# Shaping a nanobody against an adenylyltransferase domain

The target is a glutamate-ammonia ligase adenylyltransferase repeated domain-containing protein from unclassified Nitrospirota, possibly one domain of it: MTRRAGPYAARRRDSAPLLLASGLSAESVAELLAPFGFEDIKRADDNIQAMAGEPRSRERLAKILDELLAAVARSADPDLALNYWERFLQAGVNRIQLFDYLIMAPRILHLLCAIFGNSPAMAQTLIRDPVLIYWLAEERVLTRRQSRLELEREVRAALANVAAVELKLEALRRFRRRAMLRLGVRDLLRLADVPETTAALSDLACNGGTARRCTGMGRGDWSRPASPSWQWGSSAAAS

The starting binder is a 113-residue nanobody: QVQLQESGGGLVQPGGSLRLSCAASGTTFSTNSMGWYRQAPGKERELVASIFSLGYIYYAESVEGRFTISRDNVKNTLYLQMNSLKPEDTAMYYCRDYYTDSWGQGTQVTVSS

Predicted complex (target, then binder):
Amino acid sequence: MTRRAGPYAARRRDSAPLLLASGLSAESVAELLAPFGFEDIKRADDNIQAMAGEPRSRERLAKILDELLAAVARSADPDLALNYWERFLQAGVNRIQLFDYLIMAPRILHLLCAIFGNSPAMAQTLIRDPVLIYWLAEERVLTRRQSRLELEREVRAALANVAAVELKLEALRRFRRRAMLRLGVRDLLRLADVPETTAALSDLACNGGTARRCTGMGRGDWSRPASPSWQWGSSAAAS
Amino acid sequence: QVQLQESGGGLVQPGGSLRLSCAASGTTFSTNSMGWYRQAPGKERELVASIFSLGYIYYAESVEGRFTISRDNVKNTLYLQMNSLKPEDTAMYYCRDYYTDSWGQGTQVTVSS
């Protein structure tokens, strides 16, 4: 039967004409984007065109665009999530190499969509240091709980070649942003529970070796985000 | 814990070549993702090339085809082979270990006639 649903491995890319066709009318663009729930169709199209860049990267983006837009559409604010995608790609990323990676590794595409759809703070960290997506892709980064002793070693390493106080503060800020990105991704993927998240936040606040007590930052009652149903490596995605 | 030491910088004419080295000591080098960054005077530090623990290699568009990142796990050394050098490649070059977020001290590359 050839209704429209072939094997999922051969799913057609319904959004590809946004990147591969020439001279689309505003009505055609709106029809192609309608399933995804954008409030500002023109801005969404502008973002998609800016994400695509030159022809070689455009062809690659077209291969994943439907999956990307479907994942973005599941966020609370698809327009904002797409804005973060555009800014991430403008942050000095080699688009051809990135898109080839995302074609090969769909789990990383979905991870990026989850980050941009759920957390402005994590999105800003990636925009600031885009290569961290490849670091986050490493299984040992995502699956290991980090102890206080390991955090102390990493803080010392981050400061090791930095002499000036202002540069030490900058290095510590970078370390904290990176650590919080890792923790946020683990929480988003349901790899960390509330006690681990609370302990990690307390450890990050206390690491620096100078405070005797971290007043107000103990194992507190930190609000945790609602857990998404998306799981790392799961085949249970509803499409 | 991880210590990184860059070397191999210097003065070179346009069109010339240099090979930078980054000697690593401490924790396991061969499994860590690593990269090269550069910073020109008055500019922000930018990514040049990376090699990731699963073997994926990344190059900035400005250096693709001219620079080659590689590593020697026996010597625990990361390399950046820089060919067809241009004046805009002039910068301090830094090595980074992504797992520990450690940085080296840098080695200067100057491309001028």

Initially, the binder's CDR2 lies against target N94, Q97, Y101 and Y134, CDR1 meets E138 and R140, and CDR3 reaches D129, V131 and R178. Numbering is sequential along each chain, not by an antibody scheme.

All structures and outcomes here are computed predictions, not measurements. Each step mutates the parent, the best design so far.

## 1. Y99R

In CDR3, Y99 rests against target R140 and V141 and hydrogen-bonds to R144, while its backbone bonds to R178.

The mutant scores far above the parent and replaces it. R99 keeps the backbone bond and forms a salt bridge with target E139. CDR2 gains contacts, although CDR1 loses hydrogen bonds. A positive charge probably suits this acidic neighbor.

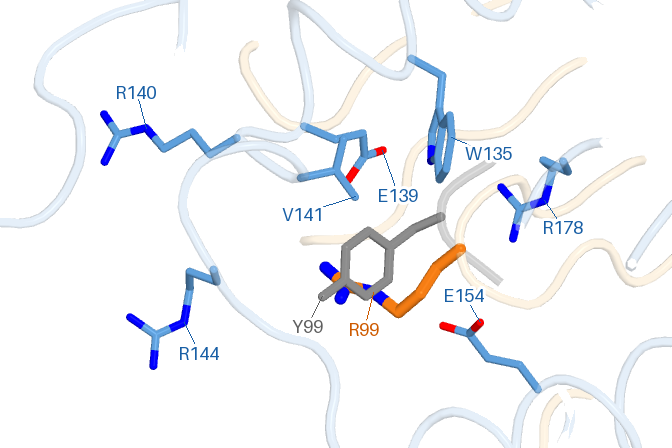
Y99R, with the old side chain gray, the new one orange, and target residues including E139, R140 and R178 blue. Dashes in these pictures mark polar contacts in a single prediction; the text counts only contacts that most of the models share.

## 2. F29S, Y56L, Y58L

CDR1's F29 has no stable contact. The CDR2 tyrosines share target Q97 and Y134, with Y56 also reaching Y101 and E138, and Y58 reaching N94.

The combination is predicted to be advantageous and is carried forward. Both leucines still cover target Y134, suggesting that nonpolar contact matters more here than the tyrosines' hydrogen bonds. No single mutation can be credited.

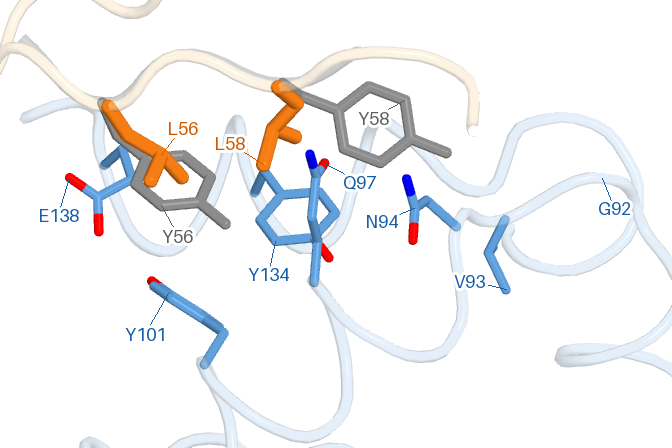
Y56L and Y58L beside target N94, Q97, Y101 and Y134.

## 3. S33N, L54Q, Y98L, R99H

Binder S33 hydrogen-bonds to target E139, L54 touches E138, Y98 covers V131 and W135, and R99's backbone bonds to R178.

This variant is a poorer predicted binder. H99 gains a hydrogen bond to target E154, but N33 and Q54 only graze E138, and L98 loses W135. The losses plausibly outweigh the gain.

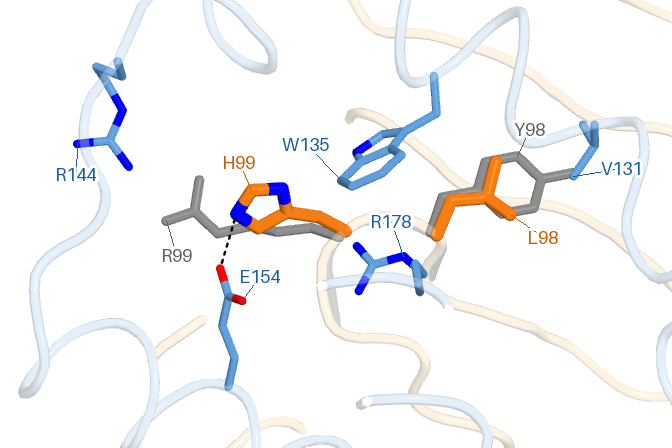
Y98L and R99H with target V131, W135, E154 and R178.

## 4. F52L, S53A, L56F, Y59S

Within CDR2, F52 sits against target V131, Y134, W135 and E138, and L56 against Y101, Y134 and E138. Binder S53 hydrogen-bonds to E138 and E139, and Y59's backbone to N94 and Q97.

The result scores far below the parent. It cannot be placed reliably on the target, so contacts offer no explanation.

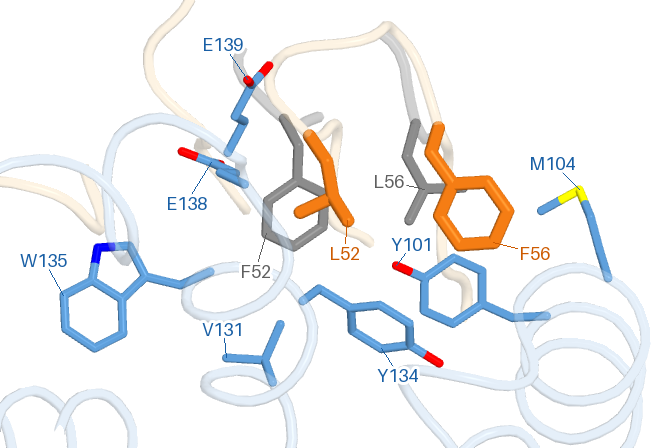
F52L and L56F near target Y101, V131, Y134 and W135.

## 5. F52W, L58P, Y98L, T100S

Binder F52 and Y98 share target V131 and W135, L58 touches Q97 and Y134, and T100 meets A157.

Together, the mutations are predicted to be severely damaging. W52 retains its partners, but P58 loses target Q97, L98 loses V131 and W135, and S100 merely brushes the surface. Thinner packing is a likely cause, and proline may also strain the backbone.

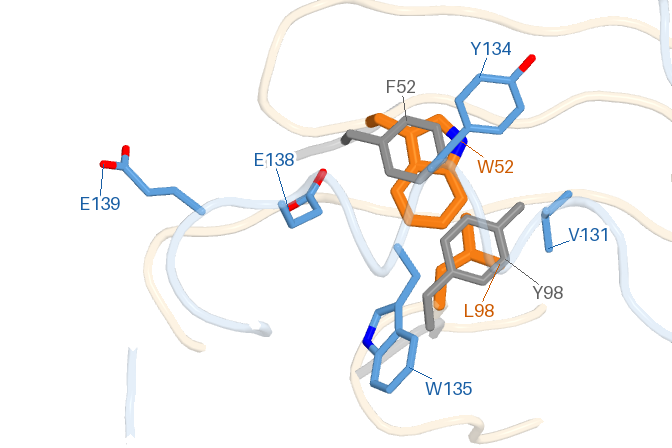
F52W and Y98L with target V131, Y134 and W135.

## 6. S33N, F52S, L54I, L58F

Binder S33 and L54 contact target E139 and E138 respectively, while F52 and L58 both lean on Y134.

A much poorer predicted binder results, with no dependable binding arrangement. Removing the ring at 52 may leave the hydrophobic patch uncovered, though that mutation is not isolated.

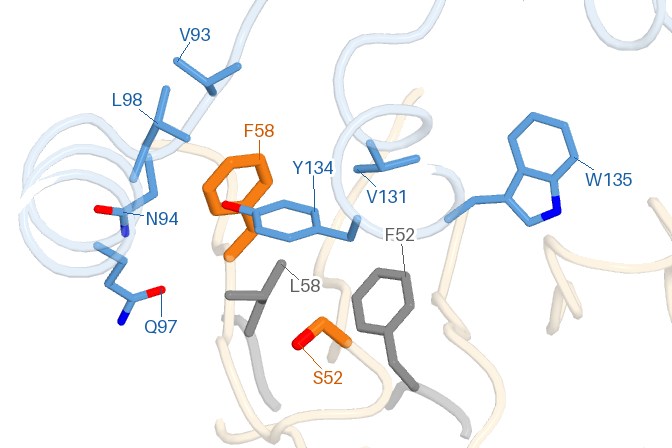
L58F and F52S beside target Q97, V131, Y134 and W135.

## 7. L56I, Y98F, T100M, S102R

Binder L56 spans target Y101, Y134 and E138. In CDR3, Y98 touches target V131 and W135, while T100 and S102 contact A157.

This set scores far below the parent. The mutated CDR3 positions keep their partners, but I56 retains only target Y101, and binder R99 now lies near target R140. Lost packing and charge repulsion may both contribute.

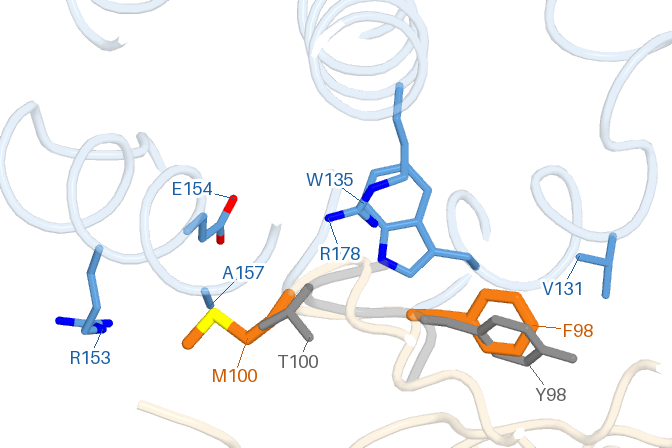
Y98F and T100M among target V131, W135, E154 and A157.

## 8. S33G, L58N, Y59R, S102D

Binder S33 hydrogen-bonds to target E139, Y59's backbone to N94 and Q97, and S102 to A157's backbone. Binder L58 lies against Q97 and Y134.

The changes are predicted to be highly damaging. No trustworthy complex emerges, so blaming the polar replacement of L58 would be conjecture.

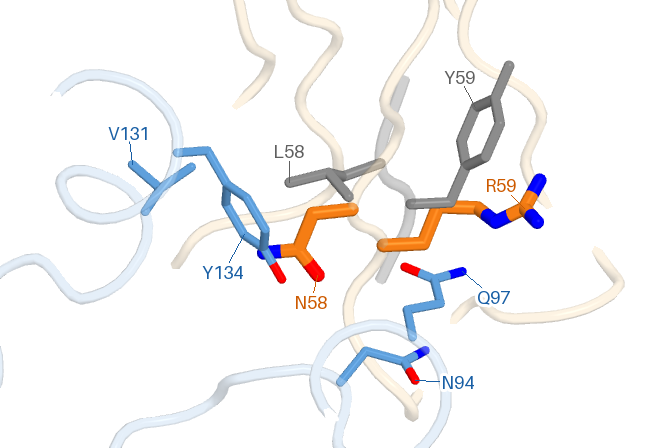
L58N and Y59R near target N94, Q97 and Y134.

## 9. T28I, N32D, L54N, D101Y

CDR1's T28 and N32 lack lasting contacts. Binder L54 touches target E138, and CDR3's D101 forms a salt bridge with R174.

This design scores above the parent and succeeds it. Binder Y101 hydrogen-bonds to target D129 and nestles against L132, R174, F175 and R178. The nanobody shifts, and its L4 backbone bonds to target N161. The other new residues make little or no contact. Broad aromatic packing may be worth more than the salt bridge, but the gain belongs to the whole set.

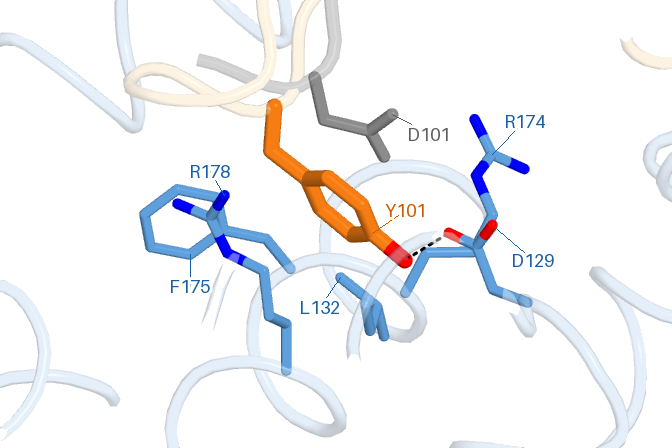
D101Y with target D129, L132, R174, F175 and R178.

## 10. T27V, S53D, L56T, Y101M

Binder T27 touches target R153, S53 hydrogen-bonds to E138, and L56 covers Y101 and Y134. The binder's own Y101 occupies the patch around target F175.

The mutant is a far poorer predicted binder. It docks differently, with D53 at target S22 and M101 against S28, E31 and L32. Placing an acid beside target E138 while removing the tyrosine could disfavor the original site.

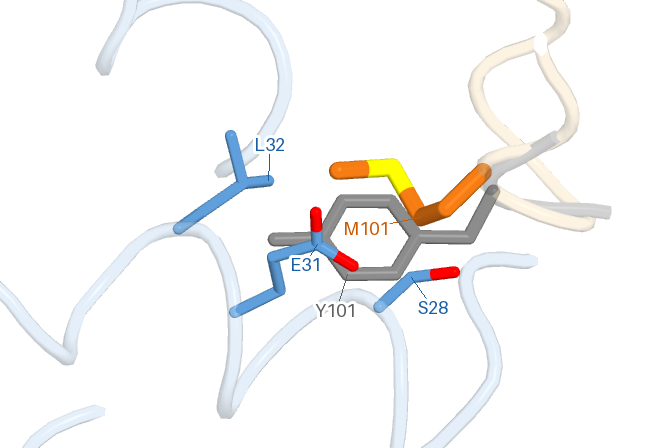
Y101M near target S28, E31 and L32, with the old binder laid onto the new pose.

## 11. L56V

Binder L56 rests on target Y101 and Y134.

Valine is predicted to be tolerated, scoring about level with the parent, which stays. V56 keeps target Y134 but loses Y101, and binder L58 loses Q97, suggesting that those particular contacts contribute little.

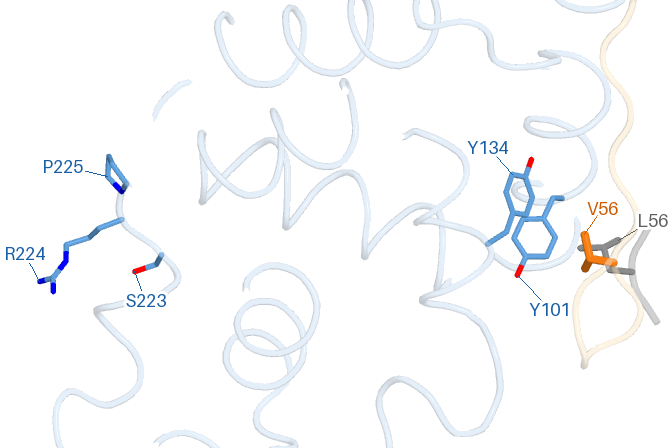
L56V beside target Y101 and Y134.

## 12. L58G, R96N, Y98W

Binder L58 contacts target Q97 and Y134, R96 forms a salt bridge with D129, and Y98 touches V131 while its backbone bonds to R178.

The variant scores far below the parent, and its placement is uncertain. Lost packing, lost charge pairing and a bulkier ring are all possible causes.

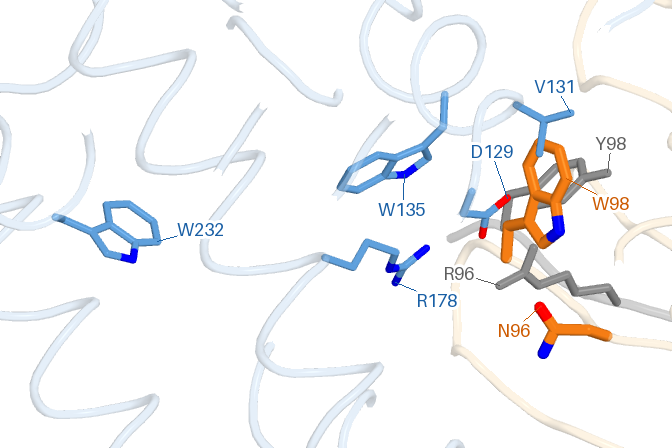
Y98W and R96N near target D129, V131 and R178.

## 13. I28W, S53T, T100F, S102G

Binder I28 grazes target A157, and S53 hydrogen-bonds to E138. In CDR3, T100 and S102 lie along the target helix bearing E154, A157 and A158.

The prediction is a poorer binder. T53 and F100 keep their partners, but W28 and G102 make no stable contact. Binder L4 loses its bond to N161, and L56 loses target Y101. A looser fit along the helix may be responsible.

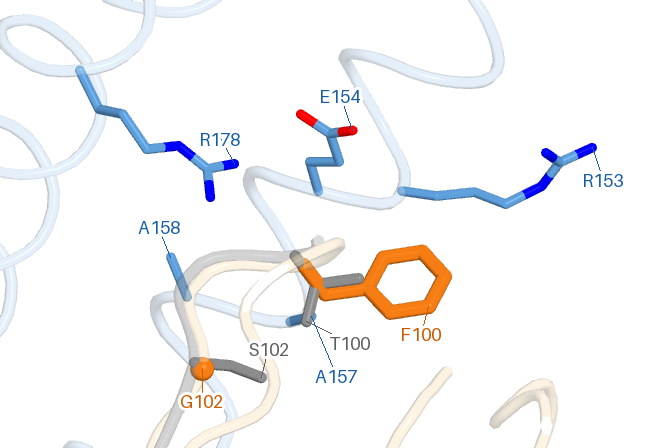
T100F and S102G with target E154, A157 and A158.

## 14. R99K

In this parent, R99 contacts the target only through a backbone bond to R178.

Lysine scores about the same, so the parent is retained. The bond survives, as expected for a main-chain interaction, and either positive side chain appears adequate.

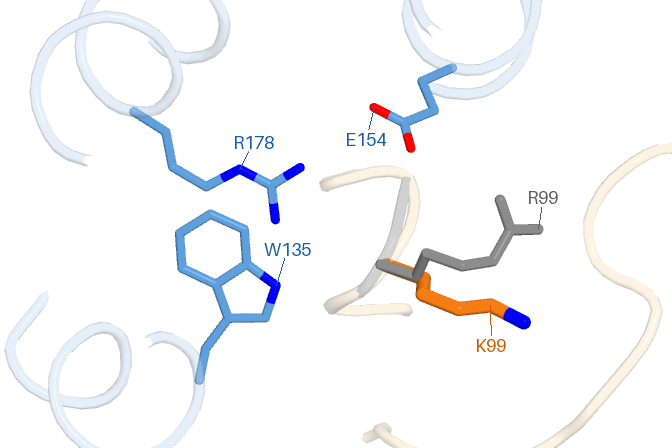
R99K near target W135, E154 and R178.

## What this target wants

The best design comes from step 9: QVQLQESGGGLVQPGGSLRLSCAASGTISSTDSMGWYRQAPGKERELVASIFSNGLILYAESVEGRFTISRDNVKNTLYLQMNSLKPEDTAMYYCRDYRTYSWGQGTQVTVSS

It carries T28I, F29S, N32D, L54N, Y56L, Y58L, Y99R and D101Y, scores far above the start, and has a confidently predicted interface.

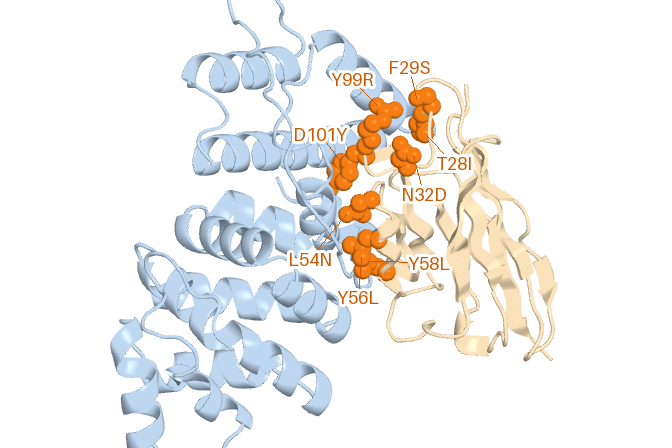
The final complex, with the target pale blue, the binder pale orange, and side chains that differ from the start as orange spheres.

In CDR2, the predictions favor nonpolar cover for target Y134: phenylalanine at 52, leucine or valine at 56, and leucine at 58. Nearby, binder S33 and S53 hydrogen-bond to target E138, and Y59's backbone bonds to N94 and Q97.

In CDR3, they favor R96 paired with target D129, Y98 against V131, arginine or lysine at 99, and tyrosine at 101 against target L132, R174, F175 and R178. The binder's small T100 and S102 fit along the target's A157 helix.

The predictions disfavor stripping packing from binder positions 52, 58, 98 or 101, removing R96's charge, or placing an acid opposite target E138. These cautions come from combined mutations, so each individual cost remains uncertain.